# Mutating an antibody Fv against a TraR/DksA zinc finger protein

The starting design was a 224-residue antibody Fv modelled against the helices of a TraR/DksA C4-type zinc finger protein from Dasania.

Target sequence: MMNTQDKNKLIKQIEQRVIFLKQELLANDSLSVKKQIQSDDSSANLDLTIGAPVDETVYAGHRKELAELVKSFEWLNSEDAGYCELCGNTIPVARLEVVPHSRSCIECAAKQH

Starting design: VH: QVQLVQSGAELKKPGSSVKVSCKASGYTFTHFDINWVKQAPGQGLEWIGRIDPADDETHYNQDFKDKATLTVDKSTNTAYMELSSLRSEDTAVYYCARSVDPLISDWGQGTLVTVSS VL: DIQMTQSPSTLSASVGDRVTITCKASENIYSFLSWYQQKPGKAPKLLIYGASTLHTGVPSRFSGSGSGTDFTLTISSLQPDDFATYYCGQDLKTPITFGQGTKVEVK

This is the structural model for those sequences.
């Protein structure tokens, strides 16, 4: 059974992580495309800084974590807080402190591979 | 550089409709939501709704559910808001804005819609 | 819907003054509070999010504090560029809601 102190600590942890992920998404989602310029200065072409698109794998990972954290935030504020979404067993607080975006006990999480 | 460029000012008669465009650039269009916000003359900010360009999912403020329709065109990186059955109360500047669900980070320049007989 | 109430509605100040604007939410919004600056004829500009995180490019004289229901925007030494209307907004849940605004004007 999750007490109010543990719940509030987890909520604060999620809050901080959500803000961090938003900061990362805002800072890292820029595109620059350096136009190929034909010029007499061939060395300028060798010093091209090619703006890369956002790494889709990193972006997708951050967006997925953000979405799961929002769900866990809502779950912690509900009557279901601390109970595995799949089996209903109590999840140890220590697990939630390590993987705050999870709402499944270690047994059920292992079965979803 | 993130830019949201909106279509120009509109003068409309009561009962008509208007479609405001918002062309996005400087970021991956499908990575962020597009929101629409109303600011009536001399008034504060009122959220109309948002659309996720990745899957066209929309969320509306209940006060605008029968007034506004949000769409996107991913091929042109453009969001649209259509306002129907225009009345004088709909006279306002309308902003499009980019968000990281639901934190609004970047705003278009605004589109003045004037509804007048 | 979460109601956001700002005070004061209007604030007269001189360059160099420390300016404080408050925002109160009708229910707990944790730290999901943003501050925006708007000048006449211009779009709002994000200043602070997460109650206290300064957005890129915003001068360090701007700061935010608070959590729960009570929040504060502070301008440590008001500059001529800071005369504007300021809005708080909650971004915890939809509908996104804003305070009514605080106009900071020349004394």
């Amino acid at each position: 059974m999750m007490n109010t102190q543990d719940k509030n600590k987890l909520i604060k942890q999620i809050e901080q992580r959500v803000i961090f992920l938003k900061q990362e998404l805002l800072a890292n989602d820029s595109l620059s495309v350096k136009k190929q310029i034909q010029s007499d200065d061939s060395s300028a072409n060798l010093d091209l800084t090619i703006g890369a698109p956002v790494d889709e794998t990193v972006y997708a990972g951050h967006r997925k974590e953000l979405a799961e954290l929002v769900k866990s935030f809502e779950w912690l504020n509900s009557e279901d807080a601390g109970y595995c979404e799949l089996c209903g067993n109590t999840i140890p607080v220590a697990r939630l402190e390590v993987v705050p975006h999870s709402r499944s006990c270690i047994e059920c999480a292992a079965k979803q591979h | 550089q993130v830019q949201l460029v909106q279509s120009g000012a509109e003068l409309k008669k009561p009962g008509s409709s208007v479609k405001v465009s918002c062309k996005a650039s400087g970021y991956t269009f499908t990575h962020f939501d597009i929101n629409w916000v109303k600011q009536a003359p001399g008034q504060g900010l009122e959220w109309i709704g948002r659309i996720d360009p990745a899957d066209d999912e929309t969320h509306y403020n209940q006060d605008f559910k029968d007034k506004a329709t949000l769409t996107v065109d991913k091929s042109t990186n453009t969001a649209y808001m259509e306002l129907s059955s225009l009345r004088s109360e709909d006279t306002a500047v309308y902003y499009c804005a980019r968000s990281v669900d639901p934190l609004i980070s970047d705003w278009g320049q605004g589109t003045l819609v004037t509804v007048s007989s | 819907d979460i109601q956001m109430t700002q005070s004061p509605s209007t604030l007269s100040a001189s360059v160099g003054d420390r300016v404080t604007i408050t925002c109160k939410a009708s229910e707990n919004i944790y730290s999901f509070l943003s501050w925006y600056q708007q000048k006449p004829g211009k779009a709002p500009k994000l200043l602070i999010y997460g109650a206290s995180t300064l957005h890129t490019g915003v001068p360090s004289r701007f700061s935010g504090s608070g959590s729960g229901t009570d929040f504060t925007l502070t301008i440590s030494s008001l500059q001529p560029d800071d005369f504007a209307t300021y809005y708080c907004g909650q971004d915890l849940k939809t509908p996104i809601t804003f305070g009514q605004g605080t106009k900071v004007e020349v004394k």

The prefixes H: and L: mark the binder's heavy and light chains, each numbered sequentially, and unprefixed residues belong to the target. All structures and mutational effects were inferred from computational predictions rather than measured.

CDR-H1 lay against D29, E56 and Y59, while CDR-H3 packed on K22 and L26. CDR-L1 covered I11, E15, V18, F73 and N77, with CDR-L3 also meeting F73 and the light-chain framework reaching Q23.

## Round 1: H:H31W/L:L92R

In CDR-H1, H:H31 hydrogen-bonded to D29 and E56 and met Y59 through packing and a backbone hydrogen bond. In CDR-L3, L:L92 packed on F73. When both were replaced, predicted binding improved, and this variant became the working design.

H:W31 packed on E56 and Y59 and made backbone hydrogen bonds with Y59 and R63, and H:F32 now reached Y59. L:R92 kept the F73 contact and added a salt bridge to E74, as arginine's long aliphatic stem and charged tip allow. Either mutation could have supplied the gain.

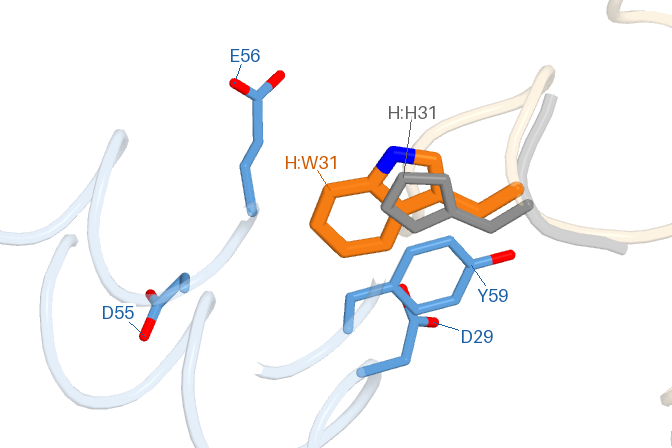
H:H31W near D29, E56 and Y59, with the old side chain in gray, the new one in orange and target residues in blue. The close-ups each come from a single predicted structure, whose polar contacts are dashed; the text follows the consensus of the predictions, so the two can differ.

## Round 2: H:L103D

H:L103, in CDR-H3, packed against K22. Aspartate here made the Fv a far worse predicted binder and was discarded.

H:D103 still packed on K22 but formed no salt bridge. The site probably suited leucine lying along the lysine's hydrocarbon stem, whereas a carboxylate would lose water without gaining a partner.

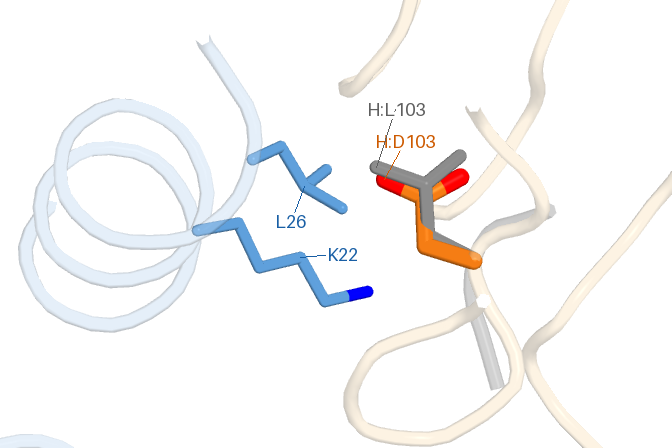
H:L103D beside K22 and L26.

## Round 3: H:W31D

H:W31 packed on E56 and Y59 and made backbone hydrogen bonds with Y59 and R63. Predicted binding with aspartate held about level, and tryptophan was retained.

H:D31 gave up E56 and Y59 but packed on R63, formed a salt bridge with it and kept their backbone hydrogen bond. Charge pairing seemingly compensated for the lost aromatic packing.

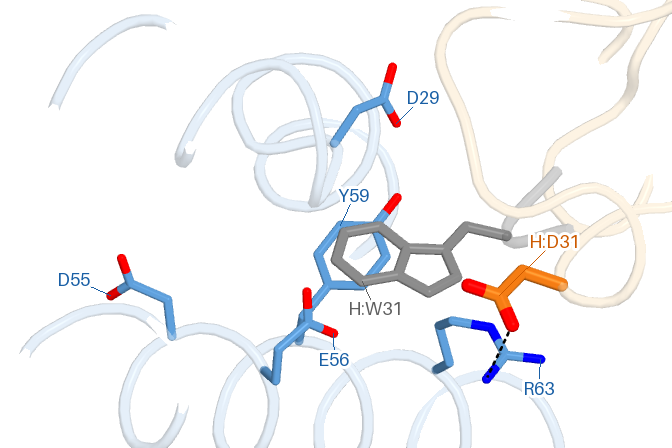
H:W31D among D29, E56, Y59 and R63.

## Round 4: H:Y27G/L:D91K

H:Y27, in CDR-H1, only grazed D29, while L:D91, in CDR-L3, formed a salt bridge with K22. Together the mutations appeared to impair predicted binding severely, and both were dropped.

No reliable binding arrangement emerged. Lysine facing K22 would turn attraction into repulsion, but glycine could also have loosened CDR-H1, and the two effects were not separated.

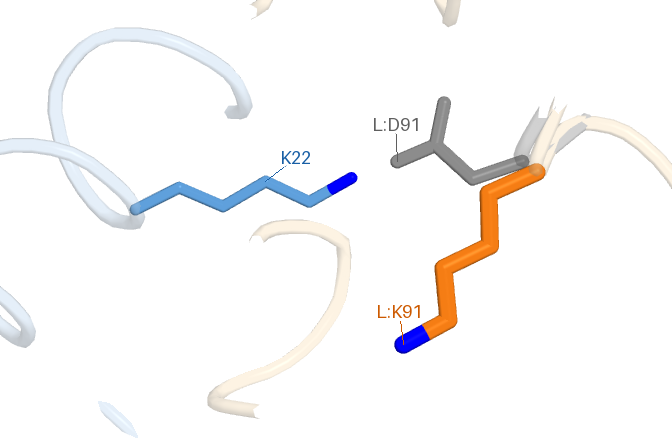
L:D91K near K22, with the variant laid onto the earlier design's pose.

## Round 5: L:S31N

L:S31, in CDR-L1, packed on E15 and hydrogen-bonded to it through both backbone and side chain. Once asparagine was introduced, predicted binding weakened, so serine stayed.

L:N31 kept the packing but lost the hydrogen bonds. L:F32 left E15 and V18, while L:T53 gained I19 and Q23. The larger side chain may have nudged the loop away from E15.

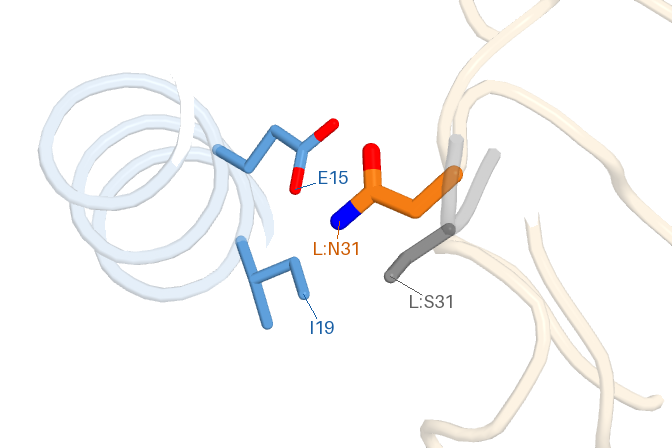
L:S31N beside E15 and I19.

## Round 6: L:Y30I

L:Y30, in CDR-L1, packed on I11 and F73 and hydrogen-bonded to N77. Isoleucine made the design a much poorer binder in the prediction and was rejected.

The complex could no longer be placed with confidence. Hydrophobicity alone was evidently insufficient, perhaps because isoleucine lacks both the ring that spanned I11 and F73 and a hydroxyl for N77.

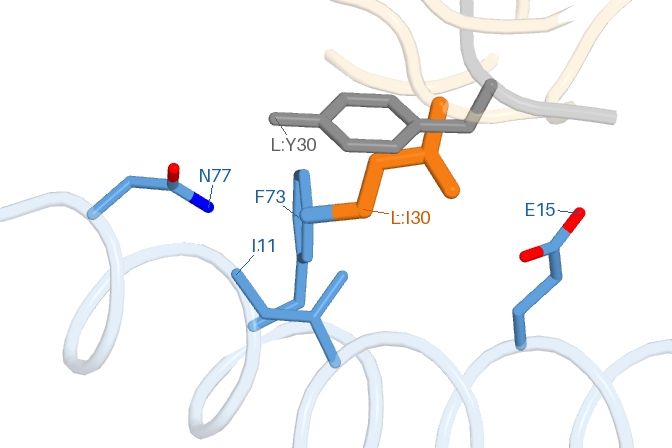
L:Y30I among I11, E15, F73 and N77.

## Round 7: H:D52W/H:R98D

H:D52, in CDR-H2, brushed R63, and H:R98, in CDR-H3, formed a salt bridge with D29. Modelled binding with the pair worsened sharply, and neither was kept.

The Fv shifted on the target, with H:W52 packing on R63 and H:D98 making no lasting contact. Reversing the charge opposite D29 was a plausible cause, although the bulky tryptophan could also have displaced the binder.

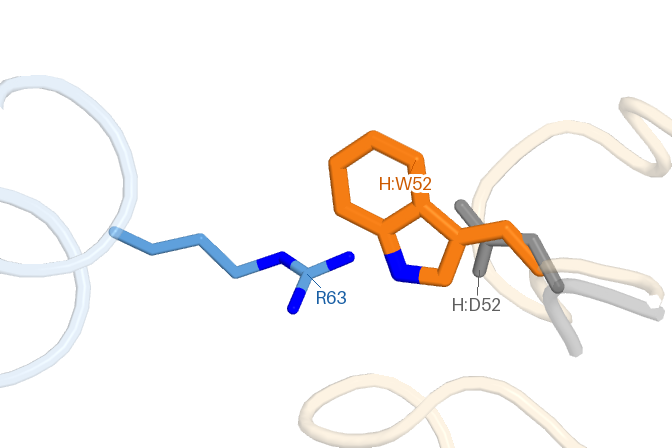
H:D52W beside R63.

## Round 8: H:G26V

H:G26, in CDR-H1, had no persistent contact with the target. Valine appeared to have little effect on predicted binding and was not adopted.

H:V26 was equally unengaged, suggesting that the position lay outside the binding surface.

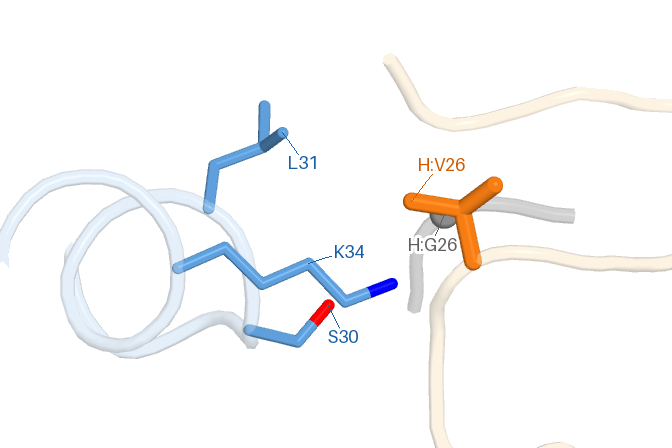
H:G26V with S30, L31 and K34 of the target.

## Round 9: H:Y27F/L:Y30D

H:Y27 lay at the margin of D29, whereas L:Y30 engaged I11, F73 and N77. When both were replaced, predicted binding weakened greatly, and the working design stood.

The model yielded no trustworthy pose. H:Y27F removed only a hydroxyl, while L:Y30D put a charge against hydrophobic residues. Round 6 made the latter the likelier cause, though this pair could not establish it.

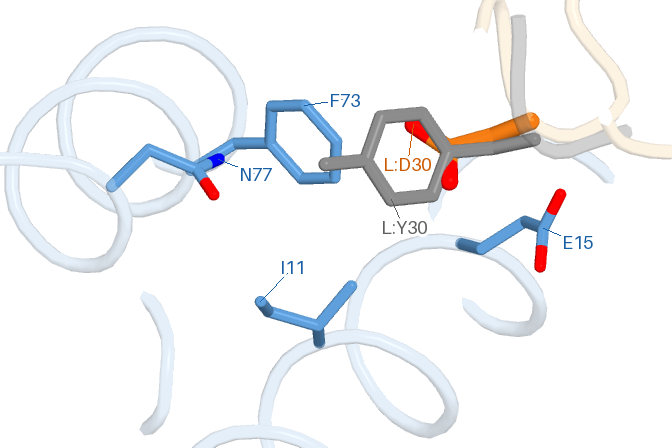
L:Y30D among I11, E15, F73 and N77.

## Round 10: H:F32W

H:F32, in CDR-H1, packed on D29 and Y59. Tryptophan made the Fv a better predicted binder and entered the working design.

H:W32 packed on L25, Y59, R63 and L66 and hydrogen-bonded to Y59. The larger indole probably filled the space between the helices more fully while supplying a donor that phenylalanine lacks. This apparently outweighed H:W31 losing E56 and L:F32 losing E15 and V18.

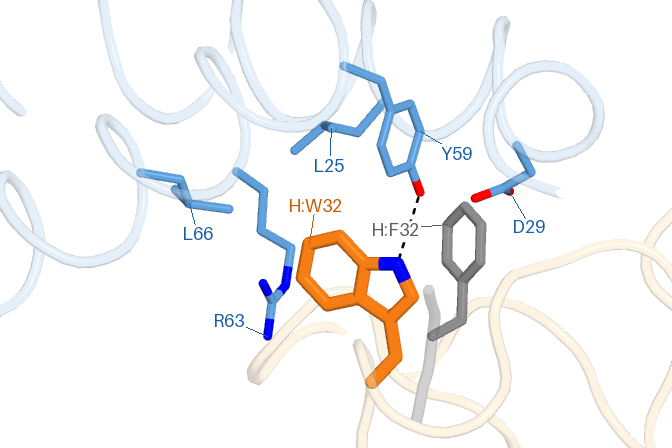
H:F32W among L25, D29, Y59, R63 and L66.

## Round 11: H:Y27I/H:V100Y

H:Y27 scarcely reached D29, and H:V100, in CDR-H3, packed on L25 and L26. Predicted binding with the two mutations worsened, so both were set aside.

H:I27 only skimmed S32. H:Y100 kept both leucines and hydrogen-bonded to D29 and Y59, and the contacts shed by H:W31 and L:F32 in round 10 returned. However, H:W32 lost L25, R63 and its hydrogen bond to Y59. The tyrosine may have competed with it for space, though a cost from H:Y27I could not be excluded.

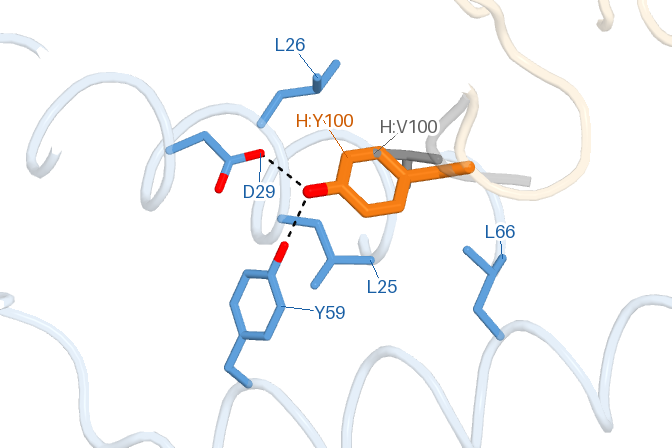
H:V100Y near L25, L26, D29, Y59 and L66, with the old binder laid onto the new pose.

## Round 12: H:W32Q

H:W32 packed on L25, Y59, R63 and L66 and hydrogen-bonded to Y59. Glutamine appeared to impair modelled binding, and tryptophan remained.

H:Q32 hydrogen-bonded to D29 and Y59 but lost the packing. H:W31 traded packing on R63 for E56, and L:F32 regained E15 and V18. Together with round 10, this suggested that a broad ring mattered more here than hydrogen bonding alone.

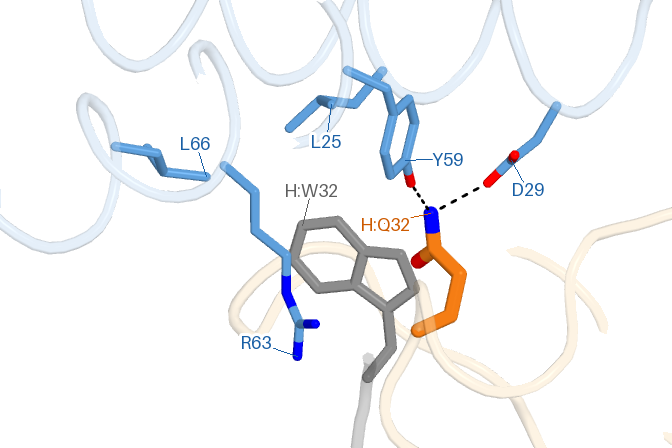
H:W32Q among L25, D29, Y59, R63 and L66.

## Round 13: L:S31A

L:S31 made backbone and side-chain hydrogen bonds with E15. When alanine was introduced, predicted binding stayed about the same, and serine was kept.

L:A31 preserved the backbone bond and packed on E15, while L:F32 recovered E15 and L:D91 its salt bridge with K22. Given the result with asparagine, small size and the backbone bond seemed more important than the hydroxyl.

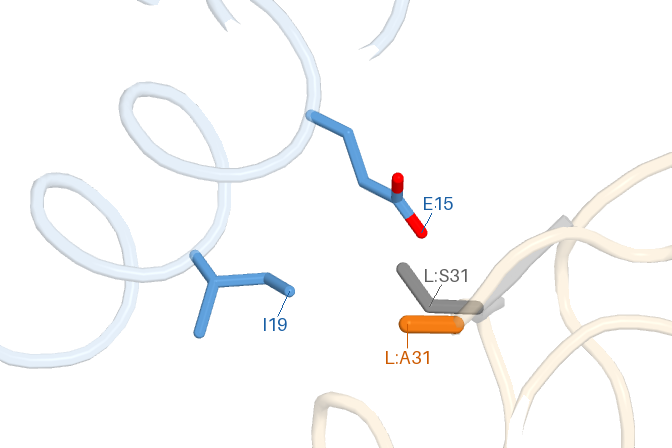
L:S31A beside E15 and I19.

## Round 14: H:P102L

H:P102, in CDR-H3, made only glancing contact with K22. Leucine made the design bind better in the prediction and was carried forward.

H:L102 had no consistent target contact itself, but H:D101 gained a salt bridge with K22 and L:F32 packed on both E15 and V18. The benefit was probably indirect, with removal of proline's backbone constraint letting the loop present its aspartate.

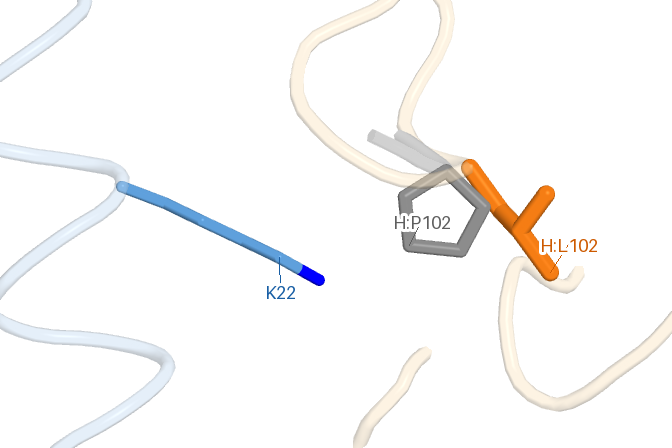
H:P102L near K22.

## Round 15: L:T94S

L:T94, in CDR-L3, did not steadily touch the target. Predicted binding with serine held, and the working design was left unchanged.

L:S94 also stayed clear of the target, so the missing methyl group presumably mattered little.

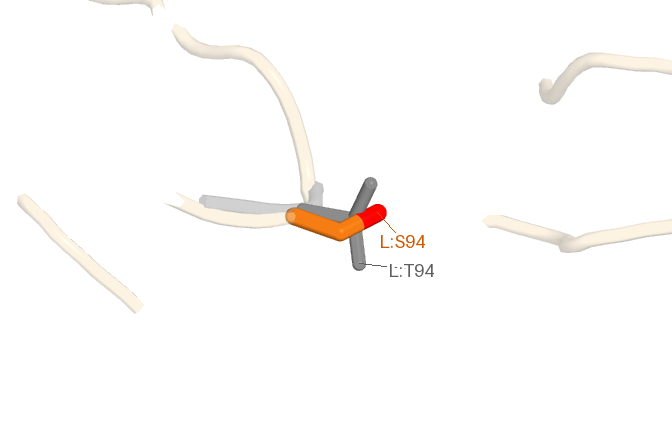
L:T94S, with no target residue close enough to be drawn.

## Round 16: L:Y49L

The framework residue L:Y49 packed on K22, Q23 and L26. Leucine appeared to leave predicted binding essentially unchanged and was not taken up.

L:L49 reached the same residues, and packing was added between H:D101 and K22, H:S105 and L26, and L:F32 and I19. An aromatic ring therefore seemed unnecessary here.

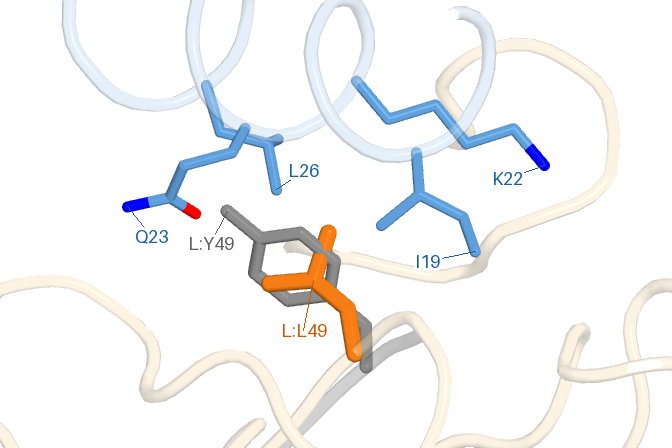
L:Y49L among I19, K22, Q23 and L26.

## Round 17: H:W31Y/L:Y49E

H:W31 packed on Y59 and R63, with a backbone hydrogen bond to R63, while L:Y49 rested on K22, Q23 and L26. When both were mutated, predicted binding stayed much the same, and neither mutation was retained.

H:Y31 preserved the tryptophan's contacts, adding packing on S32 and a hydrogen bond to E56. L:E49 only brushed I19, K22, Q23 and L26, while H:D101 and H:S105 gained packing on K22 and L26, respectively. Both positions seemed tolerant, although opposing effects could have cancelled.

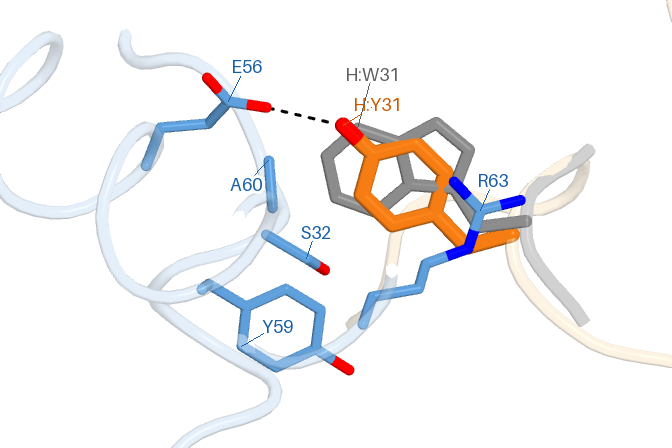
H:W31Y among S32, E56, Y59, A60 and R63.

## The resulting design and what the target favored

The best design came from round 14 and carried H:H31W/H:F32W/H:P102L/L:L92R. It had a confidently modelled interface and was predicted to bind far better than the starting Fv.

Final design: VH: QVQLVQSGAELKKPGSSVKVSCKASGYTFTWWDINWVKQAPGQGLEWIGRIDPADDETHYNQDFKDKATLTVDKSTNTAYMELSSLRSEDTAVYYCARSVDLLISDWGQGTLVTVSS VL: DIQMTQSPSTLSASVGDRVTITCKASENIYSFLSWYQQKPGKAPKLLIYGASTLHTGVPSRFSGSGSGTDFTLTISSLQPDDFATYYCGQDRKTPITFGQGTKVEVK

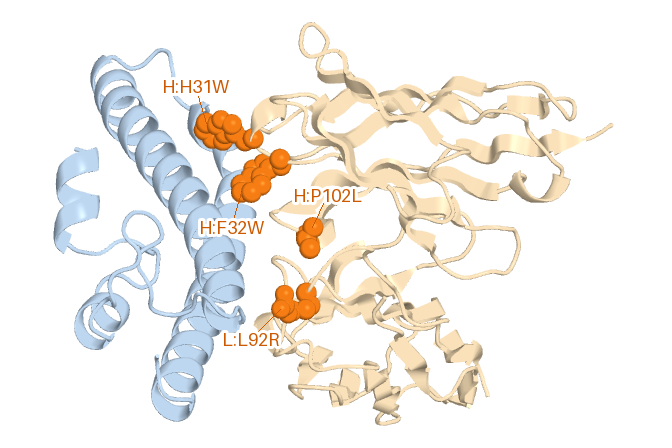
The whole final complex, with the target in pale blue, the binder in pale orange and side chains that differ from the start as orange spheres.

The predictions favored aromatic anchors on both chains: tryptophan at H:32 against L25, Y59, R63 and L66, and tyrosine at L:30 against I11, F73 and N77. Between them, they favored leucine at H:103 along K22, a small residue at L:31 beside E15 and, less certainly, compact valine at H:100 on L25 and L26. Leucine was preferred to proline at H:102, probably for loop shape.

Complementary charges accompanied this packing, with H:D101 and L:D91 at K22, H:R98 at D29 and L:R92 at E74, although none was mutated in isolation. H:31 and L:49 accepted varied chemistry, and the substitutions at H:26 and L:94 made little difference. The predictions argued against removing either aromatic anchor, placing aspartate at H:103 or asparagine at L:31, and, on the evidence of paired mutations only, reversing the charges facing K22 and D29.